# Design review: a nanobody against an Actinomycetes cupin protein

The target is the (S)-ureidoglycine aminohydrolase cupin domain-containing protein from Actinomycetes.

Target sequence: MTALQPNGVLRAAHVPVELVDVPADQSVAGRPQTGSVELGTLGEVEVGIWEMTEGTMTDVESDEIFVVLSGRATVEFADGTEPLTLVAGDVVRLAEGARTTWTVTERLRKIYLT

Starting nanobody, numbered sequentially rather than by an antibody scheme: QVQLVESGGGSVQAGGSLRLSCAASGSTSRIHAMGWFRQAPGKEREGVAALVVSVGITYYADSVKGRFTVSLDNAKNTVYLQMNSLKPEDTALYYCAAPNKSQNGYLLPRQYKYWGQGTQVTVSA

In silico complex, binder last:
């Protein structure tokens, strides 16, 4: 059980996340794995942890803000938006419906709010 | 938060067609995608089709490609599953579902948080 308790703390870098292979139709290279764990909600906003191993995949994004805890990745956008290069400490907003390609070069862990 | 109600199930002969509906209500602004799943007796729940609401991108299980079509009526907050060329192996309880957050794998049941109660589809030989 990994829920964030009232007046509590979680060591987000050490929360276990079960990883599974990205489905073949979203996996581009390197057979990346992903997973997430919900930590709780603040009002209607879900807060959780997401993790991806090295590799390349495609996705269609939810409206979210995230903070990178660790790792290194590039996010490309199908609509031509300039790619993001992400490292620990970066704060990112993703628009609902954005079609992305994630290339992770160092296993990436983020806290998301959506 | 989100309530999902399936309808449109029934009995049909092999080769026939059915159209399932899934009406969403409640806090529908959080709905990123809608998925259709099925569970036959003695089997695990499996993904059938899914649709990303904002952009209309769809995913289909290999077993239903070319026979099933998922679509959305935004005005009614309703997702449909058109099932053509039905086979006895399509017999199952059909569920619609919605995730809180999209992860990879729109056809994976573990990606979905909200579930309807299901509607039965029976296909006779």
């Amino acid at each position: 059980m990994t829920a964030l308790q009232p007046n509590g703390v979680l060591r987000a870098a050490h929360v276990p996340v079960e990883l599974v292979d990205v489905p073949a139709d979203q996996s581009v290279a390197g057979r990346p794995q992903t997973g997430s764990v919900e930590l709780g909600t603040l009002g209607e906003v879900e807060v959780g942890i997401w993790e991806m191993t090295e590799g390349t995949m495609t996705d269609v994004e939810s409206d979210e803000i995230f903070v990178v805890l660790s790792g290194r990745a590039t996010v490309e956008f199908a609509d031509g938006t300039e790619p993001l290069t992400l490292v620990a400490g970066d704060v990112v907003r993703l628009a609902e419906g954005a079609r992305t390609t994630w290339t992770v070069t160092e296993r990436l862990r983020k806290i998301y709010l959506t | 938060q989100v309530q999902l109600v399936e309808s449109g199930g029934g009995s049909v002969q092999a080769g026939g067609s059915l159209r399932l509906s899934c009406a969403a209500s409640g806090s529908t602004s959080r709905i990123h995608a809608m998925g259709w799943f099925r569970q036959a007796p003695g089997k695990e729940r499996e993904g059938v089709a899914a649709l990303v609401v904002s952009v209309g991108i769809t995913y289909y299980a290999d077993s239903v490609k070319g026979r099933f079509t998922v679509s959305l009526d935004n005005a009614k907050n309703t997702v449909y599953l058109q099932m053509n060329s039905l086979k006895p192996e399509d017999t199952a309880l059909y569920y619609c579902a919605a995730p809180n957050k999209s992860q990879n794998g729109y056809l994976l049941p573990r990606q979905y948080k909200y579930w309807g109660q299901g509607t039965q589809v029976t296909v006779s030989a």

Every structure and every effect on binding described here is a computed prediction, not a measurement.

## Design 1: positions 57, 59 and 105

Assuming the binder acquires isoleucine 57 to tyrosine, tyrosine 59 to aspartate and glycine 105 to serine, the complex is predicted to be far less stable. In the starting baseline, CDR2's Ile57 rests against target Val60 and Arg99, Tyr59 grazes target Asp25 and Val60, and the backbone of CDR3's Gly105 hydrogen-bonds to target Gln26. The variant has no reliable placement, so crowding at 57 or repulsion from Asp25 can only be suspected.

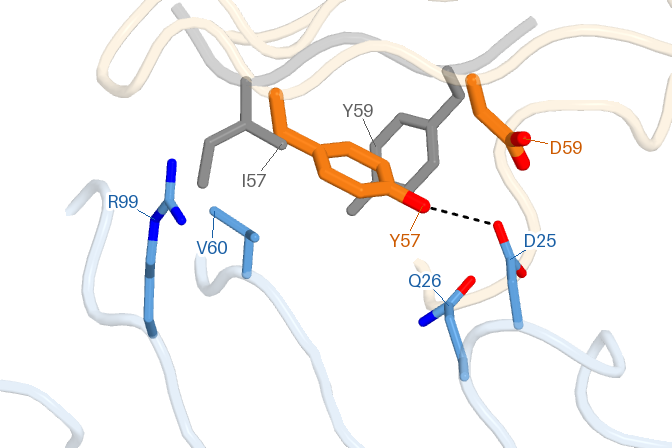
Isoleucine 57 to tyrosine and tyrosine 59 to aspartate near target Asp25, Gln26, Val60 and Arg99, with old side chains gray, new ones orange and target residues blue. In every panel, a dashed line is a polar contact in that particular model; only those that persist from model to model count as bonds in the text.

## Design 2: positions 52 and 101

For valine 52 to isoleucine in CDR2 and lysine 101 to arginine in CDR3, predicted binding is higher. Ile52 keeps valine's contact with target Val60. Lys101 pairs with target Glu64 but lies near the like-charged target Lys110; Arg101 instead hydrogen-bonds to target Ser36 and Tyr112, still lying against Tyr112 and Thr114. Binder Lys113 also gains a salt bridge to target Glu46. Arginine's broad hydrogen-bonding tip may suit this site, though neither substitution is tested alone. Both enter the baseline.

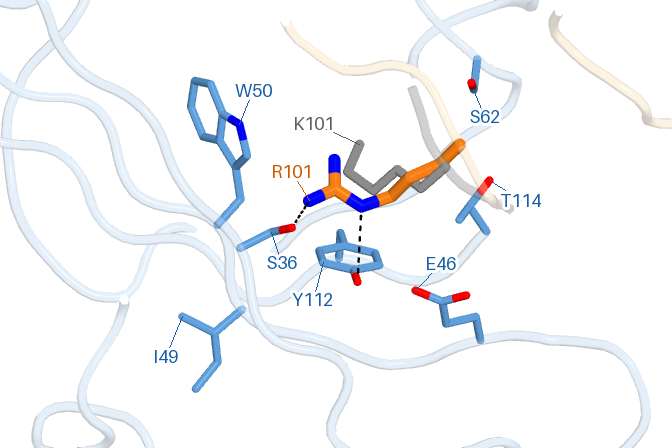
Lysine 101 to arginine among target Ser36, Glu46, Trp50, Ser62, Tyr112 and Thr114.

## Design 3: position 54

With serine 54 to tyrosine, predicted binding weakens sharply. This CDR2 serine sits at the edge of target Glu96 and Gly97, and with tyrosine the complex cannot be modelled with confidence. A light contact need not mean spare room: the ring is probably too large here.

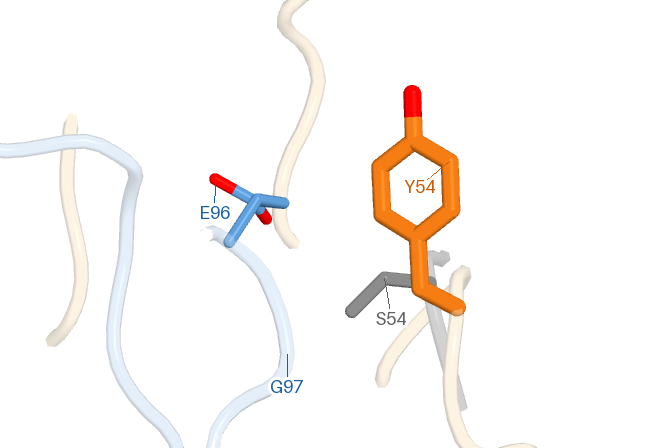
Serine 54 to tyrosine beside target Glu96 and Gly97.

## Design 4: position 110

One change is made to the binder's CDR3, arginine 110 to tyrosine, and the predicted outcome is a decline. Arg110 only brushes target Glu18, whereas tyrosine settles against target Val20. Binder Lys113 loses its salt bridge to target Glu46. The new hydrophobic contact apparently cannot make up for removing a positive charge near an acidic surface.

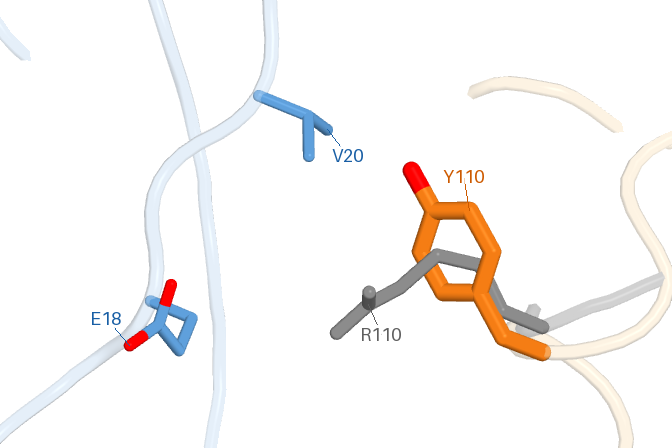
Arginine 110 to tyrosine beside target Glu18 and Val20.

## Design 5: positions 57, 102 and 106

Next to the baseline, the variant with isoleucine 57 to phenylalanine, serine 102 to arginine and tyrosine 106 to leucine is predicted to bind far worse. Ile57 and Tyr106 make only light contacts, but CDR3's Ser102 nestles against target Glu61 and Ser62, hydrogen-bonding to target Asp59, Val60 and Ser62. No dependable binding arrangement emerges. Arginine may overfill the serine's site despite the acids nearby, although the other substitutions could contribute.

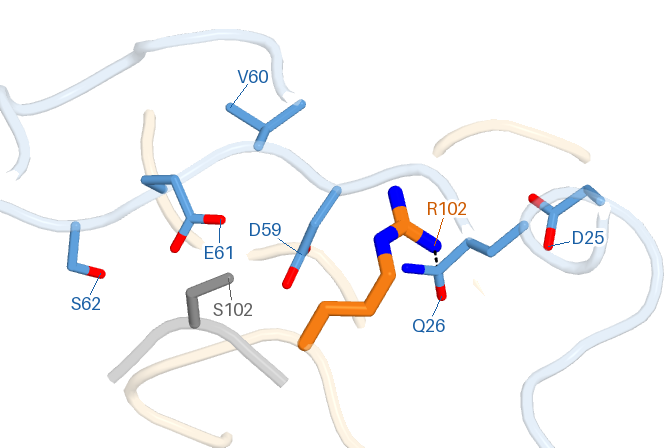
Serine 102 to arginine near target Asp59, Val60, Glu61 and Ser62.

## Design 6: positions 101, 110 and 113

In the variant with arginine 101 to leucine, arginine 110 to alanine and lysine 113 to arginine, the predicted interaction is greatly weakened. Leu101 still touches target Tyr112 but cannot make arginine's hydrogen bonds to it or to target Ser36. Ala110 has no lasting contact, and Arg113 pairs with target Glu38 but no longer Glu46. The combined loss of positive charge and polar contacts is a plausible cause.

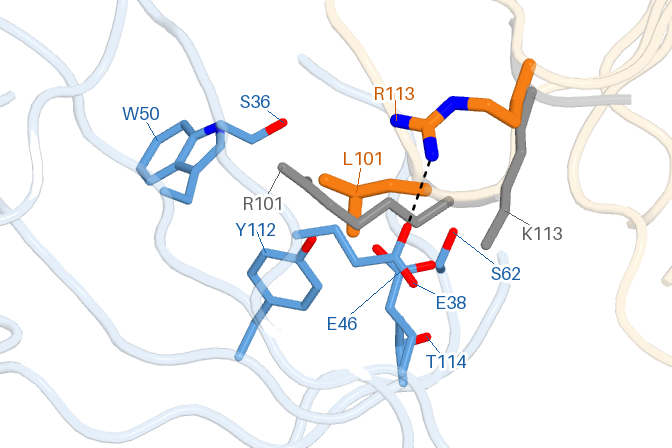
Arginine 101 to leucine and lysine 113 to arginine near target Ser36, Glu38, Glu46, Tyr112 and Thr114.

## Design 7: position 102

If the binder acquires serine 102 to tryptophan, the complex is expected to be far less stable. The serine's close hydrogen-bonded fit along target Asp59 to Ser62 gives way to an uncertain placement of the whole binder. This substitution stands alone, and together with the earlier arginine it suggests that the site has room only for a small side chain.

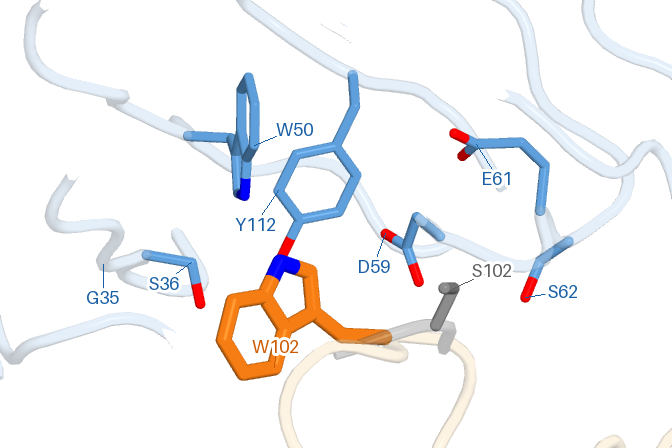
Serine 102 to tryptophan among target Ser36, Trp50, Asp59, Glu61, Ser62 and Tyr112.

## Design 8: positions 52, 101 and 104

For isoleucine 52 to phenylalanine, arginine 101 to phenylalanine and asparagine 104 to lysine, predicted binding is much lower. All three alter working contacts: Ile52 with target Val60, Arg101 with target Ser36 and Tyr112, and CDR3's Asn104 with target Thr34 and Met57. Added bulk or lost hydrogen bonds could be responsible, but without a trustworthy model of the complex the cause stays open.

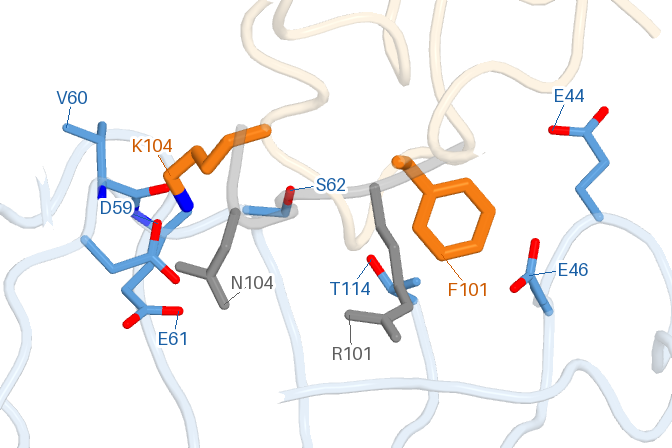
Asparagine 104 to lysine and arginine 101 to phenylalanine, laid onto the earlier design's pose near target Glu46, Asp59, Ser62 and Thr114.

## Design 9: positions 27, 30 and 104

With serine 27 to histidine, arginine 30 to serine and asparagine 104 to leucine, modelled binding weakens. In CDR1, position 27 still skims target Glu44, while position 30 loses a faint contact with target Thr114. Leu104 leaves target Thr34 and Met57 for Gly35 and Ser36, and binder Gly105 loses its backbone hydrogen bond to target Gln26. Leucine may displace the loop, though the lost charge at 30 could also matter.

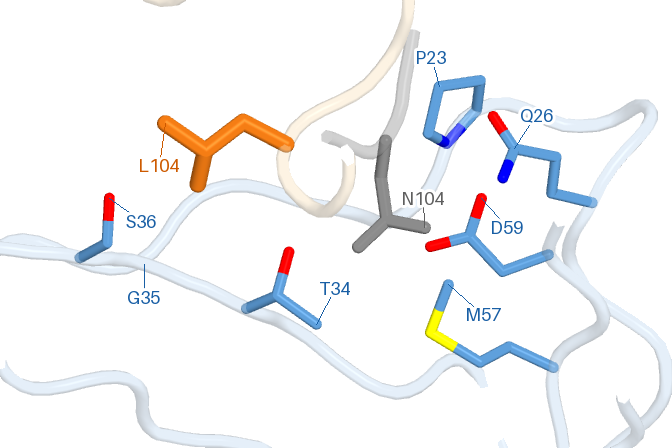
Asparagine 104 to leucine near target Gln26, Thr34, Gly35, Ser36 and Met57.

## Design 10: positions 27 and 100

The binder receives serine 27 to phenylalanine and asparagine 100 to arginine, and the predicted outcome is essentially no change. Phe27 makes no persistent contact. In CDR3, Arg100 turns asparagine's hydrogen bond with target Glu46 into a salt bridge and reaches the backbone of target Glu44. Binder Lys113 loses its own bridge to Glu46, so the arginine may merely take over an existing pairing. The baseline is unchanged.

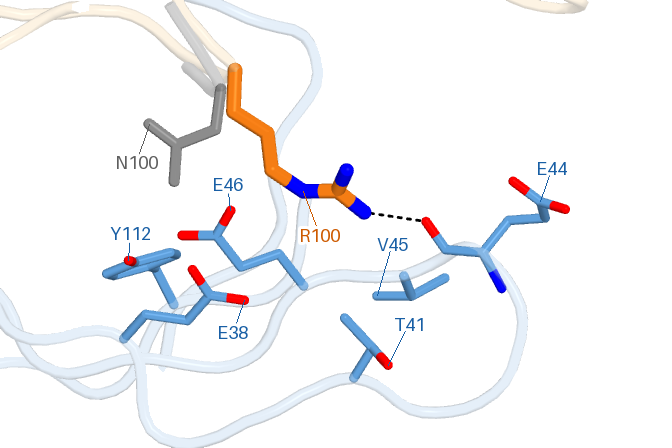
Asparagine 100 to arginine near target Glu38, Glu44 and Glu46.

## Design 11: positions 103 and 110

Compared with the baseline, the variant with glutamine 103 to lysine and arginine 110 to glutamate is predicted to bind worse. CDR3's Lys103 stays as marginal to target Asp59 as glutamine is, forming no salt bridge. Glu110 makes no lasting contact and puts a negative charge where arginine approaches target Glu18. As with tyrosine and alanine, the result fits a preference for positive charge at 110, though binder Arg101 also slips off target Tyr112.

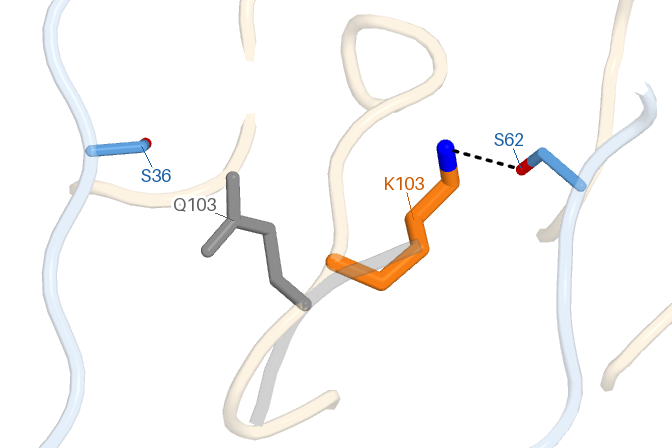
Glutamine 103 to lysine near target Ser36 and Ser62.

## Design 12: positions 104 and 105

In the variant with asparagine 104 to proline and glycine 105 to glutamate, the modelled interaction is weakened. Pro104 drops the hydrogen bond to target Thr34 and keeps only glancing contacts. Glu105 lies against target Val20 and Pro23, but glycine's backbone bond to target Gln26 is gone, as is binder His32's bond to the target Val60 backbone. Both substitutions restrict the backbone, which may distort this stretch of CDR3.

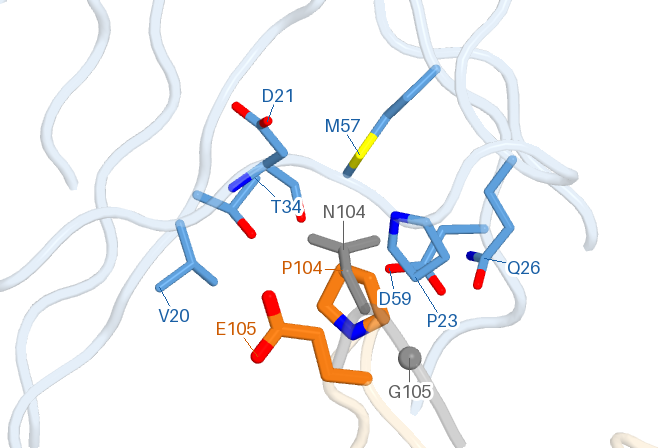
Asparagine 104 to proline and glycine 105 to glutamate near target Val20, Pro23, Gln26 and Thr34.

## Design 13: position 104

Assuming the binder acquires asparagine 104 to alanine, the complex is predicted to be more stable. Alanine gives up the hydrogen bond to target Thr34 and the contact with Met57, setting its methyl group against target Val22. Binder His32 also comes to rest on target Glu61. Read alongside lysine, leucine and proline, this suggests that a small side chain with an unconstrained backbone matters more than the hydrogen bond. Ala104 joins the baseline.

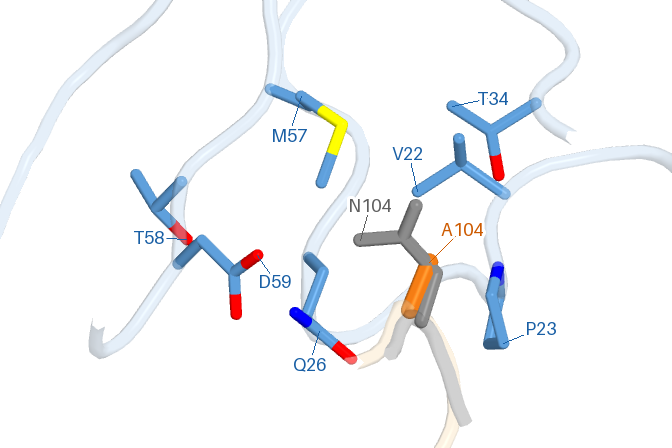
Asparagine 104 to alanine near target Val22, Pro23, Thr34 and Met57.

## Design 14: position 103

For glutamine 103 to methionine, predicted binding is steady. Glutamine only skims target Asp59, and methionine does likewise with Asp59 and Gln26. A few contacts elsewhere lapse, including a salt bridge from binder Arg110 to target Glu18, at no evident cost. The glutamine's amide seems dispensable, but the substitution is not kept.

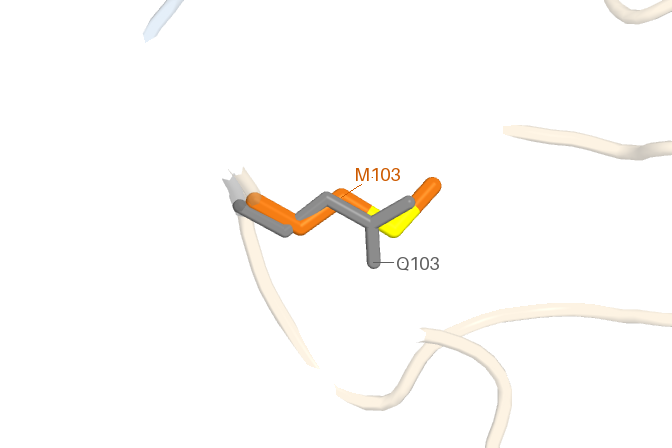
Glutamine 103 to methionine, with no target residue close enough to be drawn.

## Design 15: positions 57 and 103

With isoleucine 57 to threonine and glutamine 103 to methionine, predicted binding holds steady. Threonine's hydroxyl allows a hydrogen bond to target Arg99, which isoleucine merely brushes, and the Met103 backbone bonds to target Gln26. Binder Val55 gains contact with target Arg99, while binder Arg110 leaves target Val20. These changes may offset one another, and neither substitution is adopted here.

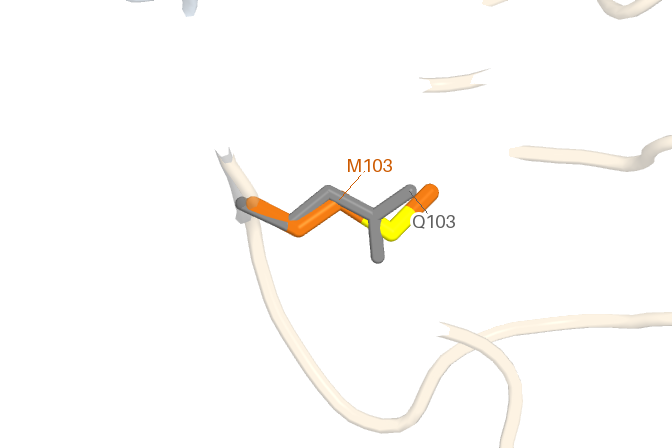
Glutamine 103 to methionine in this design, with no target residue near enough to show.

## Design 16: position 100

The change to the binder is asparagine 100 to leucine, and the computed outcome is about the same. Leucine abandons the hydrogen bond to target Glu46 and lies loosely by target Ser62 and Thr114. Next door, binder Arg101 and Ser102 gain hydrogen bonds to target Ser36 and Glu61 respectively, perhaps compensating. Position 100 appears tolerant of varied chemistry, and the baseline stays as it is.

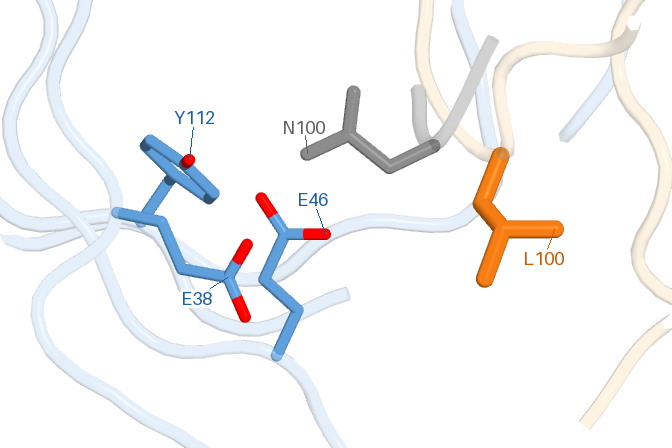
Asparagine 100 to leucine near target Glu38, Glu46 and Tyr112.

## Design 17: position 99

Next to the baseline, the proline 99 to threonine variant is predicted to bind better. Neither residue makes lasting contact from this spot near the start of CDR3, so direct contacts do not explain the gain. Removing proline may let the loops settle differently: binder Ser54 hydrogen-bonds to target Glu96 and binder Gln1 meets target Glu44, while binder Asn100 releases target Glu46. Thr99 is carried forward.

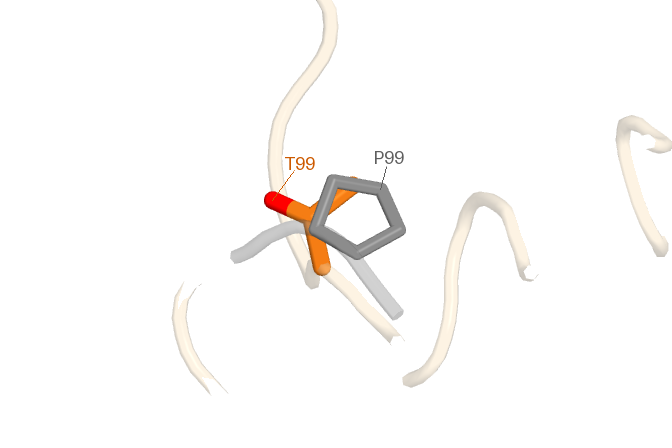
Proline 99 to threonine, with no target residue within drawing range.

## Design 18: positions 57, 100 and 111

In the variant with isoleucine 57 to threonine, asparagine 100 to leucine and glutamine 111 to asparagine, the predicted interaction is strengthened. Thr57 again hydrogen-bonds to target Arg99, position 100 remains peripheral, and position 111 has no regular contact before or after. Binder Val55 gains contact with target Val60, Arg101 with target Thr114, and Ser102 bonds to the target Ser62 backbone. Thr57 and Leu100 each appear in earlier neutral designs, so the gain may depend on Thr99, Asn111 or the combination. All three substitutions enter the baseline.

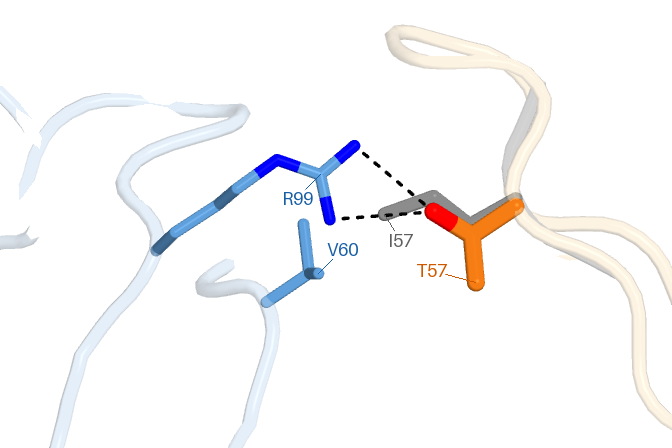
Isoleucine 57 to threonine beside target Val60 and Arg99.

## Design 19: positions 54, 100 and 106

Should the binder acquire serine 54 to arginine, leucine 100 to asparagine and tyrosine 106 to glycine, the complex is expected to be far less stable. Arg54 touches target Glu96 but loses serine's hydrogen bond without forming a salt bridge. CDR3's Tyr106 by now lies against target Gln26 and Asp59 and hydrogen-bonds to Asp59 and the Val60 backbone; glycine keeps only a trace of contact with Gln26. Since position 100 changes little, the other two substitutions are the likelier causes.

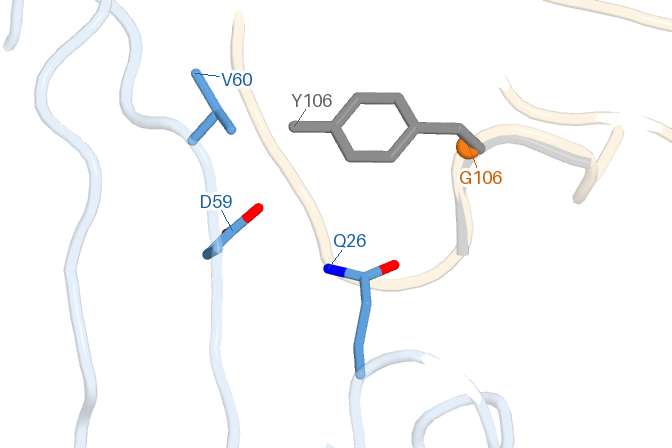
Tyrosine 106 to glycine near target Gln26, Asp59 and Val60.

## What the target wants from a binder

Design 18 is the best overall, with a confidently modelled interface and far better predicted binding than the start. It carries Ile52, Thr57, Thr99, Leu100, Arg101, Ala104 and Asn111.

Final sequence: QVQLVESGGGSVQAGGSLRLSCAASGSTSRIHAMGWFRQAPGKEREGVAALIVSVGTTYYADSVKGRFTVSLDNAKNTVYLQMNSLKPEDTALYYCAATLRSQAGYLLPRNYKYWGQGTQVTVSA

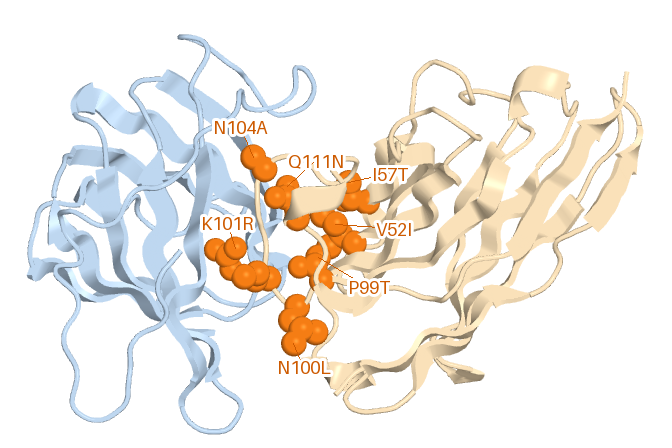
The whole final complex, with the target pale blue, the binder pale orange and side chains that differ from the start as orange spheres.

The predictions favor an interface centered on target Asp59 to Ser62, held by binder His32, a small polar Ser102 and the ring and hydroxyl of Tyr106. Beside it, they favor compact CDR2 residues: aliphatic Ile52 and Val55 on target Val60, Ser54 at target Glu96 and Thr57 at target Arg99. In CDR3, they favor alanine at 104 against target Val22, glycine at 105 by target Gln26, and threonine over proline at 99.

Positive charge is favored around this core, with binder Arg30 at target Glu44, Arg110 near target Glu18, Lys113 at target Glu38 and Glu46, and Arg101 reaching target Ser36, Tyr112 and Thr114. Binder positions 100 and 103 look more forgiving.

The predictions most clearly disfavor bulk at binder positions 54 and 102, even beside acidic target residues, and loss of the charge at 110. Less certainly, because they appear only in combinations, they disfavor aromatics at 52 and 57, hydrophobic residues at 101, large residues or proline at 104, and replacing Gly105 or Tyr106.